A Nanobody Against the Serine-Protein Kinase RsbW

A phenylalanine on one helix of the serine-protein kinase RsbW, from an unclassified Syntrophorhabdus, lay at the centre of a nonpolar patch bordered by charged residues. A nanobody directed at this patch was altered one replacement at a time, and each candidate was compared with the template, the best design up to that point. All structures and outcomes were computed, and none was checked by experiment.

Target sequence: MAENIHTLLSMELPAVLESLPAFSARITGCAKEAGFGERKLGAMELAVEEAIVNIVKYSSSSPDSVITATCGTDGSGAFYITIIDSGPPFDPLERDTPDTRAGIDDRPVGGLGIFFIKEMTDGVTYNREAGKNILTIKMKKQ

Starting nanobody: QVQLVESGGGLVQAGGSLRLSCAASGSISSDALGGWYRQAPGKQRELVAAIARPGLIGYADSVKGRFTLSRDNAKNTVYLQMNSLKPEDTAVYYCNVFQGDLYWGQGTQVTVSS

In silico complex, binder last:
């Protein structure tokens, strides 16, 4: 039973931090048009930022690398953001689960950011397919 | 609606300490996600510390062992104790809180002179 997602935006930019404002503006613009309120847009923006920062820091070593982002909605009105890079396999969800025994010292900056993504969104999944890392972020409406 | 106000910033010599406070005007759930970001001029903001449900606290490597995050739910306040400060810690520090919605403070300047 495949889920039907209506794609609203697809964009590709260099895998560098300088691309982040454009990713953020375009993705939040799509979510705003889909009816998401300002504070949900803020959470999406921060989640996208942490995801892009991870890719730039951990998966990309070349200015020729690109990040592809898509966003869309499903039949329930939930918003999906997919962020794709062609770097080496990197599943941020497996590396960085905080716990009390891990304490202060066990998490890299990127791992702390993924913790934020998980806590601020309604779902995040990772898939490796056809040489690409695919991170999918879900936000429910209200 | 929640409003956040940071305080405790200022000018300090390297090796010194500051305690930042992030006070909320509305109710903050004991399991709301709280965080501190910092941004130096011309740099990407970075997450330096986060606290979620009881006992779940994380720090960026650059501040590990020097910064301590804590929460006082009775006062609706999150604290960032900053010890052994370095010039590279100079930035505007922002707190945020997520509990269904994401809220940001206006920021407080921390300047560490050598």
């Amino acid at each position: 039973m495949a889920e039907n997602i209506h794609t609203l935006l697809s964009m590709e930019l260099p895998a560098v931090l300088e691309s982040l404002p454009a990713f953020s503006a375009r993705i939040t613009g799509c979510a705003k048009e889909a009816g998401f309120g300002e504070r949900k847009l803020g959470a999406m923006e921060l989640a996208v930022e942490e995801a892009i920062v991870n890719i730039v820091k951990y998966s990309s070593s070349s200015p020729d690398s690109v990040i592809t982002a898509t966003c869309g909605t499903d039949g329930s009105g939930a918003f999906y953001i997919t962020i794709i890079d062609s770097g080496p396999p990197f599943d941020p969800l497996e590396r960085d689960t905080p716990d009390t025994r891990a304490g202060i010292d066990d998490r890299p900056v990127g791992g702390l950011g993924i913790f934020f993504i998980k806590e601020m969104t309604d779902g995040v999944t990772y898939n490796r397919e056809a040489g690409k890392n695919i991170l999918t972020i879900k936000m429910k409406k209200q | 609606q929640v409003q956040l106000v940071e305080s405790g910033g200022g000018l300090v010599q390297a090796g010194g300490s500051l305690r930042l406070s992030c006070a909320a005007s509305g109710s903050i759930s004991s399991d709301a996600l709280g965080g501190w970001y910092r941004q130096a001029p011309g740099k990407q903001r970075e997450l330096v510390a986060a606290i979620a449900r009881p006992g779940l606290i994380g720090y960026a490597d650059s501040v590990k062992g020097r910064f301590t995050l804590s929460r006082d739910n009775a006062k609706n306040t999150v604290y960032l104790q900053m010890n052994s400060l370095k010039p590279e810690d100079t930035a505007v520090y922002y707190c945020n809180v997520f509990q269904g919605d994401l809220y940001w403070g206006q920021g407080t300047q921390v300047t560490v002179s050598s």

Residues are numbered sequentially along each chain, without an antibody numbering scheme. The central phenylalanine, target F116, was met by nanobody L33, Y37, L47 and A50. The nanobody's CDR2 lay against target F115, and its CDR3 reached target R39, L46 and M120.

In the L56K candidate, altered in CDR2, predicted recognition of the target improved over the starting design. Leucine had rested against target F115, and lysine did the same. Its long hydrocarbon stem can preserve such packing while adding a terminal charge, although the unchanged contact did not explain the gain. K56 entered the template.

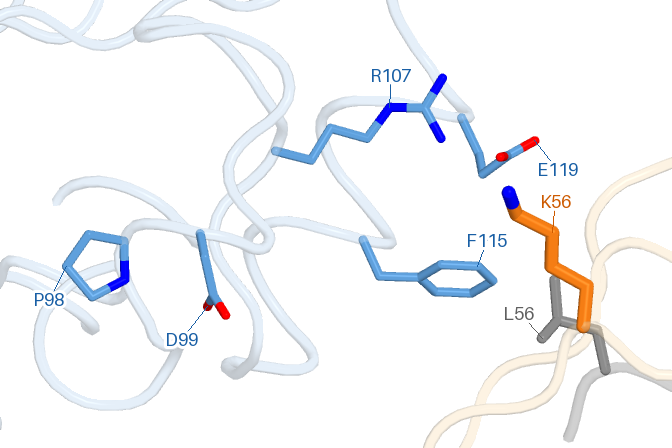
L56K is shown with target P98, D99, R107, F115 and E119, with the old side chain gray, the new one orange and target residues blue. Throughout, dashed lines are the polar contacts of just the one model drawn; a bond that most other predictions lack is treated as absent in the text.

The template was next changed by L102T in CDR3, and predicted binding was severely impaired. Leucine had packed against target L46, whereas the threonine candidate could not be placed reliably on the target. A shorter, more polar side chain was probably a poor partner for that leucine.

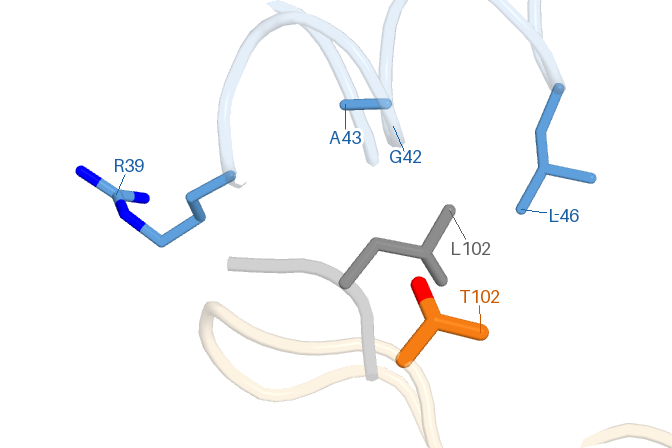
L102T is shown with target R39, G42, A43 and L46.

With L102E, the nanobody was expected to grip far more loosely than the template. Again, no dependable binding arrangement emerged. Glutamate offered more length than threonine, but presumably brought a charge against the nonpolar surface of target L46. L102 stayed.

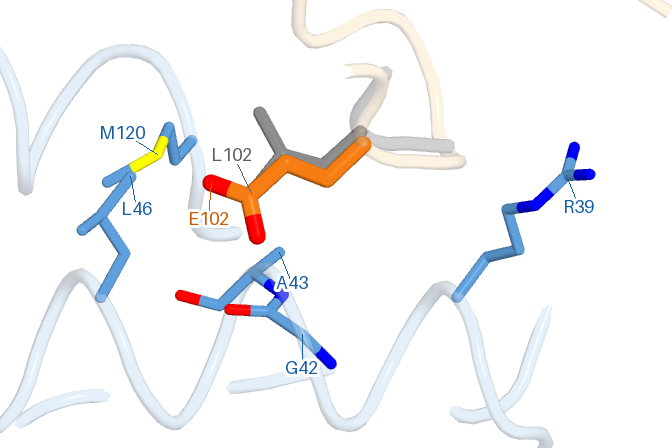
L102E, laid onto the template's pose, is shown with target R39, G42, A43, L46 and M120.

In the Y103V candidate, also altered in CDR3, modelled recognition was much poorer. Tyrosine had lain against target R39, and with valine the complex was too uncertain to interpret. The lost ring may have mattered for that contact or for supporting the loop, and Y103 was retained.

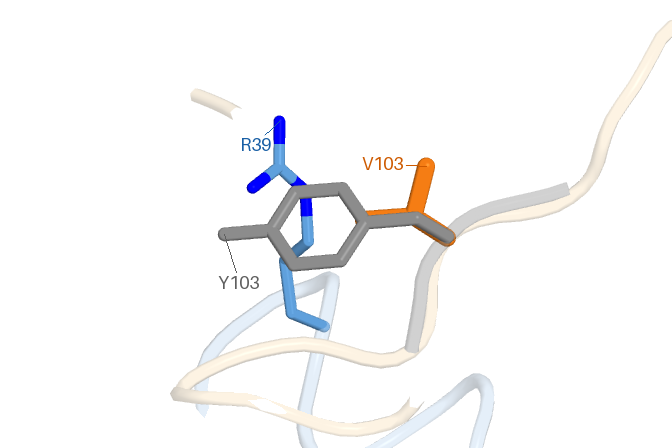
Y103V, laid onto the template's pose, is shown with target R39.

The CDR3 replacement D101F enhanced predicted binding. Both aspartate and phenylalanine packed against target R39, but an aromatic ring offers a broad face to arginine's stem and flat, positively charged tip. Nanobody L102 also gained contact with target M120. Either effect could have contributed, and F101 joined K56 in the template.

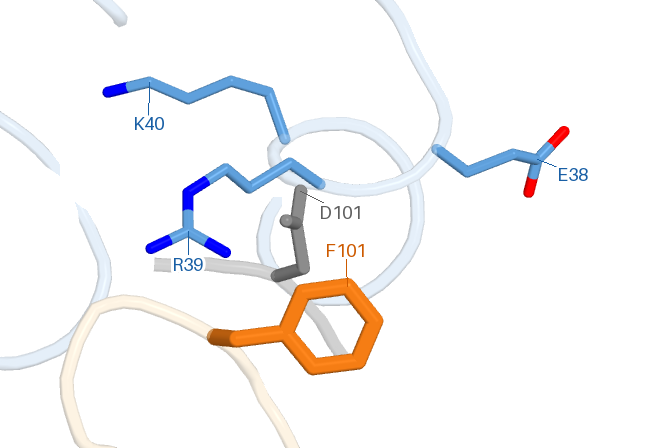
D101F is shown with target E38, R39 and K40.

Once F101E was made, the computed grip loosened. Glutamate kept the contact with target R39 and added a salt bridge to it. Charge pairs near water must repay the cost of partly dehydrating both partners, and this one apparently did not make up for the ring.

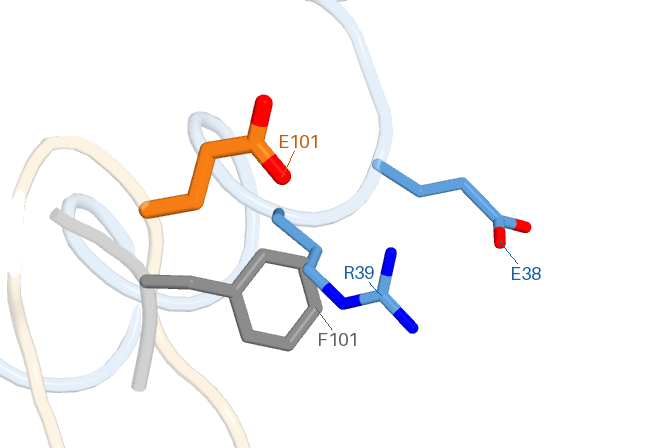
F101E is shown with target E38 and R39.

In the G34S candidate, altered in CDR1, predicted recognition improved. Glycine and serine each only grazed target F116, so direct contact did not account for the result. Elsewhere, nanobody Q44 gained packing against target L17. Serine restricts the backbone more than glycine and may have subtly adjusted the fit. S34 was carried forward.

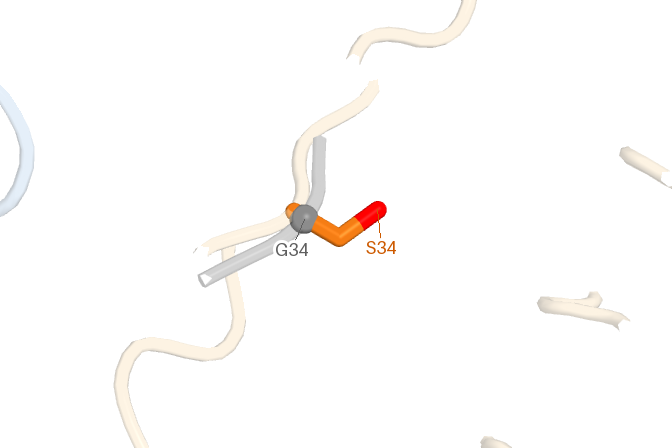
G34S is shown with no target residue near enough to be drawn.

The CDR2 replacement A50F greatly impaired modelled binding. Alanine had sat against target F116, while phenylalanine reached target L112 and F115 as well. However, the nanobody shifted, and its Q44, K56 and L102 lost their respective contacts with target L17, F115 and M120. The ring seemed too bulky for the space, gaining local contact at the expense of the wider interface. A50 remained.

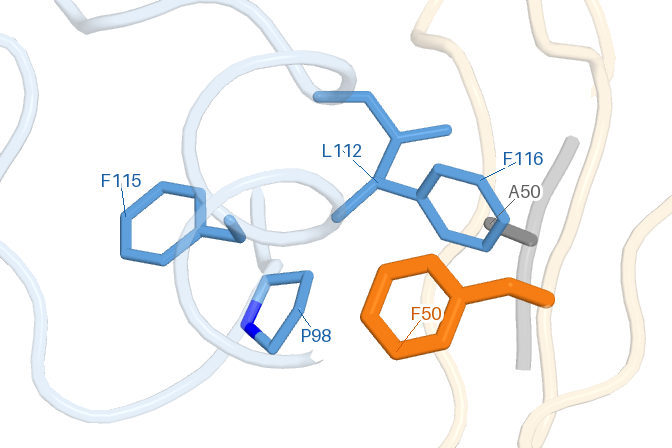
A50F is shown with target P98, L112, F115 and F116.

With A52G, also in CDR2, the nanobody was expected to hold about as tightly as the template. Alanine's methyl group had packed on target F115, which glycine scarcely reached. That small contact seemed to contribute little, and the template kept A52.

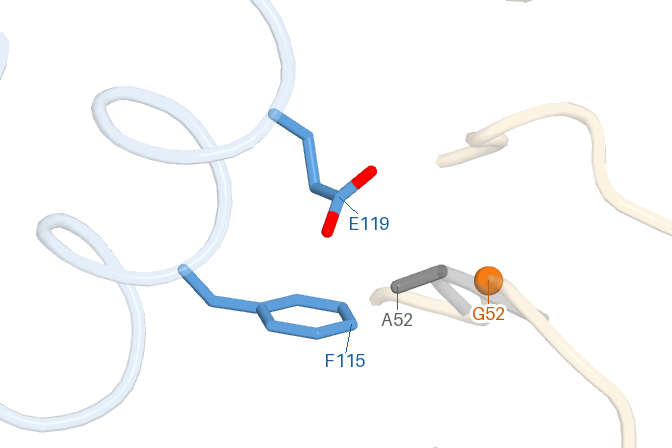
A52G is shown with target F115 and E119.

In the F101D candidate, which restored the original aspartate, predicted recognition was poorer. Aspartate packed against target R39, as the ring had, and this time also formed a salt bridge. The result echoed that of glutamate, suggesting that an opposite charge suited this arginine less well than an aromatic surface.

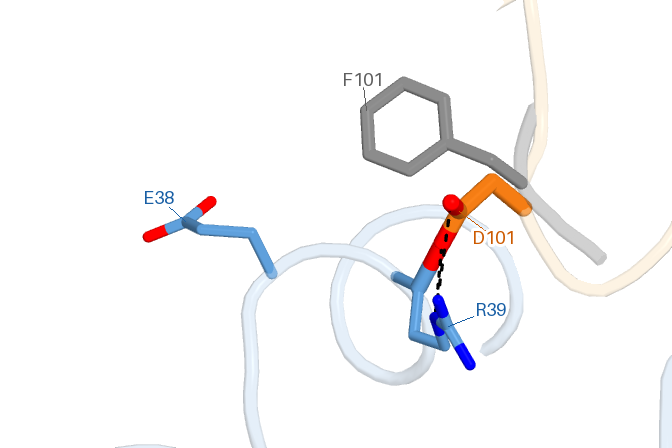
F101D is shown with target E38 and R39.

Changing the template by F98M in CDR3 impaired computed binding. Methionine preserved phenylalanine's contact with target M120 and also touched target A43, but nanobody L102 lost its own contact with M120. The rigid ring may have organized this nonpolar cluster better than a flexible chain could, and F98 was kept.

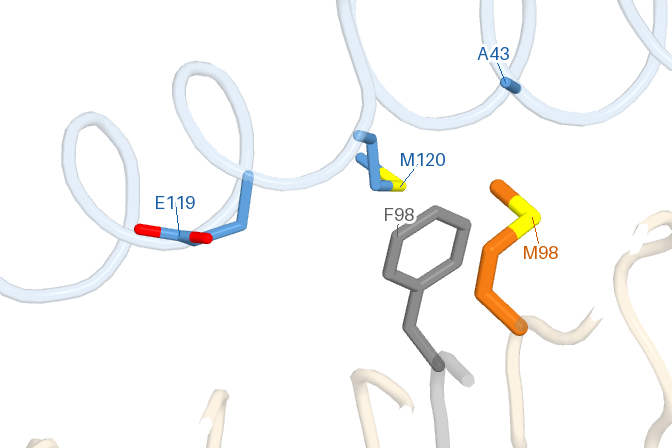
F98M is shown with target A43, E119 and M120.

Once L33N was made in CDR1, the predicted grip became far looser. Leucine had packed against target F115, F116 and E119. Asparagine exchanged all of this for a hydrogen bond to the backbone of E119, and nanobody Y37 lost its packing on target E50. Although similar in size, the polar amide was probably a poor cover for the aromatic rings. L33 stayed.

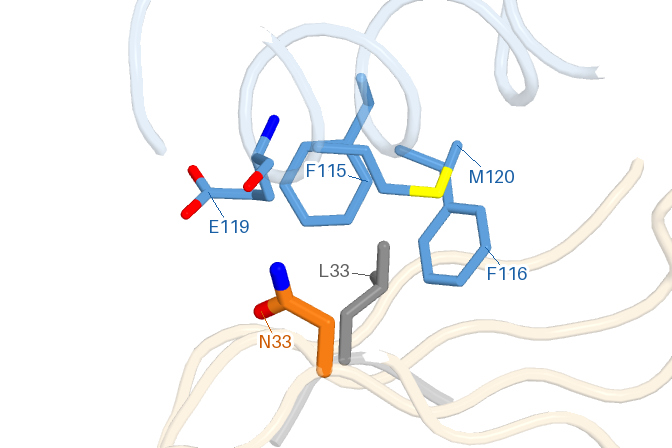
L33N is shown with target F115, F116, E119 and M120.

In the F101Y candidate, modelled recognition about equalled that of the template. Tyrosine lay against target R39 just as phenylalanine had. The shared ring appeared to be the useful feature, with no evident benefit from the hydroxyl, and F101 remained.

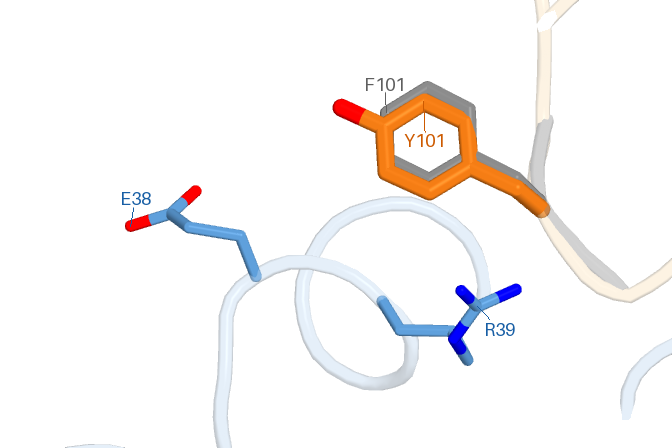
F101Y is shown with target E38 and R39.

The replacement F101S impaired predicted binding. Serine still touched target R39 but offered much less surface than phenylalanine. Since a small neutral residue fell short, as the acids had, the advantage of phenylalanine probably came from its ring and not simply from removing a negative charge.

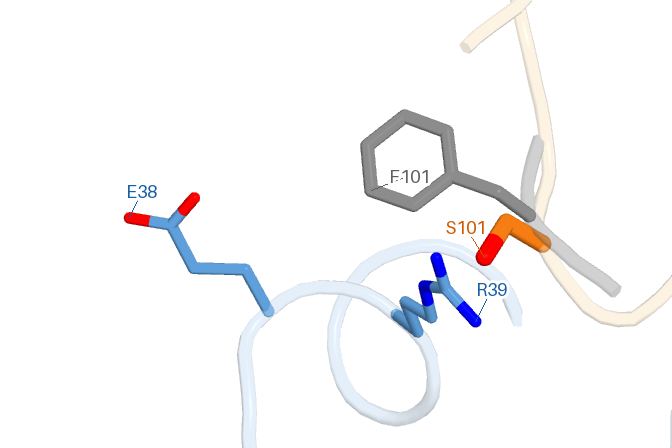
F101S is shown with target E38 and R39.

With L102R, the nanobody was expected to hold far less tightly. Leucine now lay against both target L46 and M120, and the arginine candidate yielded no trustworthy placement. A long, charged side chain presumably matched those nonpolar neighbours poorly.

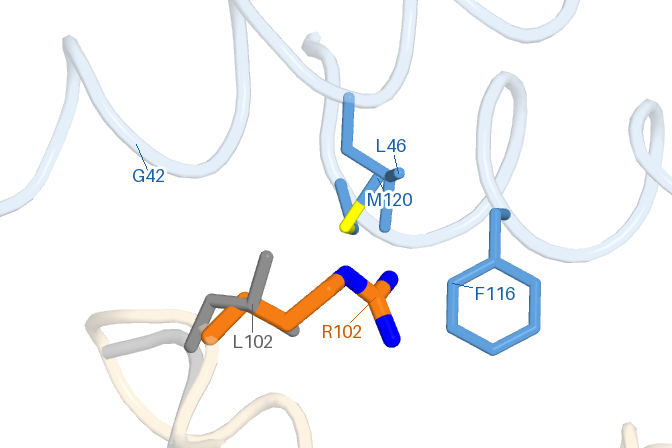
L102R, laid onto the template's pose, is shown with target G42, L46, F116 and M120.

In the L102F candidate, computed recognition was much poorer. Phenylalanine kept leucine's contacts with target L46 and M120 and extended to target G42, A43 and F116, but nanobody Y37 lost contact with L46. The ring may have crowded the site. Together, the replacements at this position suggested that leucine's size and shape mattered as well as its nonpolar character.

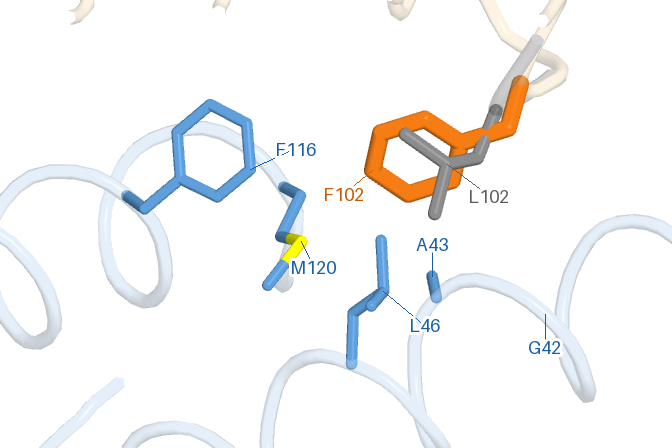
L102F is shown with target G42, A43, L46, F116 and M120.

The best design overall carried G34S, L56K and D101F. It was predicted to bind far better than the starting nanobody, although confidence in its modelled interface was only moderate.

Final nanobody: QVQLVESGGGLVQAGGSLRLSCAASGSISSDALSGWYRQAPGKQRELVAAIARPGKIGYADSVKGRFTLSRDNAKNTVYLQMNSLKPEDTAVYYCNVFQGFLYWGQGTQVTVSS

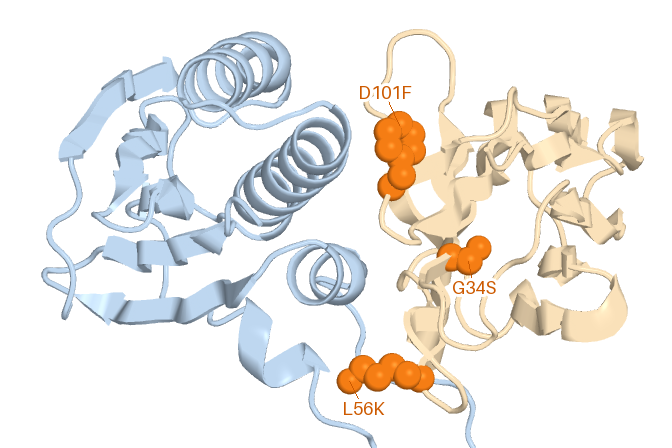
The final complex is shown with the target pale blue, the nanobody pale orange and the side chains that differ from the start as orange spheres.

Against this target, the predictions favored closely fitted nonpolar packing: nanobody L33 against target F115 and F116, a small A50 against F116, L102 against L46 and M120, and F98 against M120. They favored phenylalanine or tyrosine at nanobody position 101 beside target R39. Tyrosine was preferred to valine at 103 and serine to glycine at 34, for less certain reasons, while 52 tolerated alanine or glycine.

Lysine was favored at nanobody position 56, and in the final model it formed a salt bridge with target D96. That model also paired nanobody R53 with target E119, Q44 and R45 with target E49, and Y37 with target E50, and placed nanobody L47 and W104 on the nonpolar patch, though none of these was varied. The predictions argued against polar or charged replacements for nanobody L33 and L102, bulky rings at 50 and 102, and giving up the ring at 101 for a salt bridge.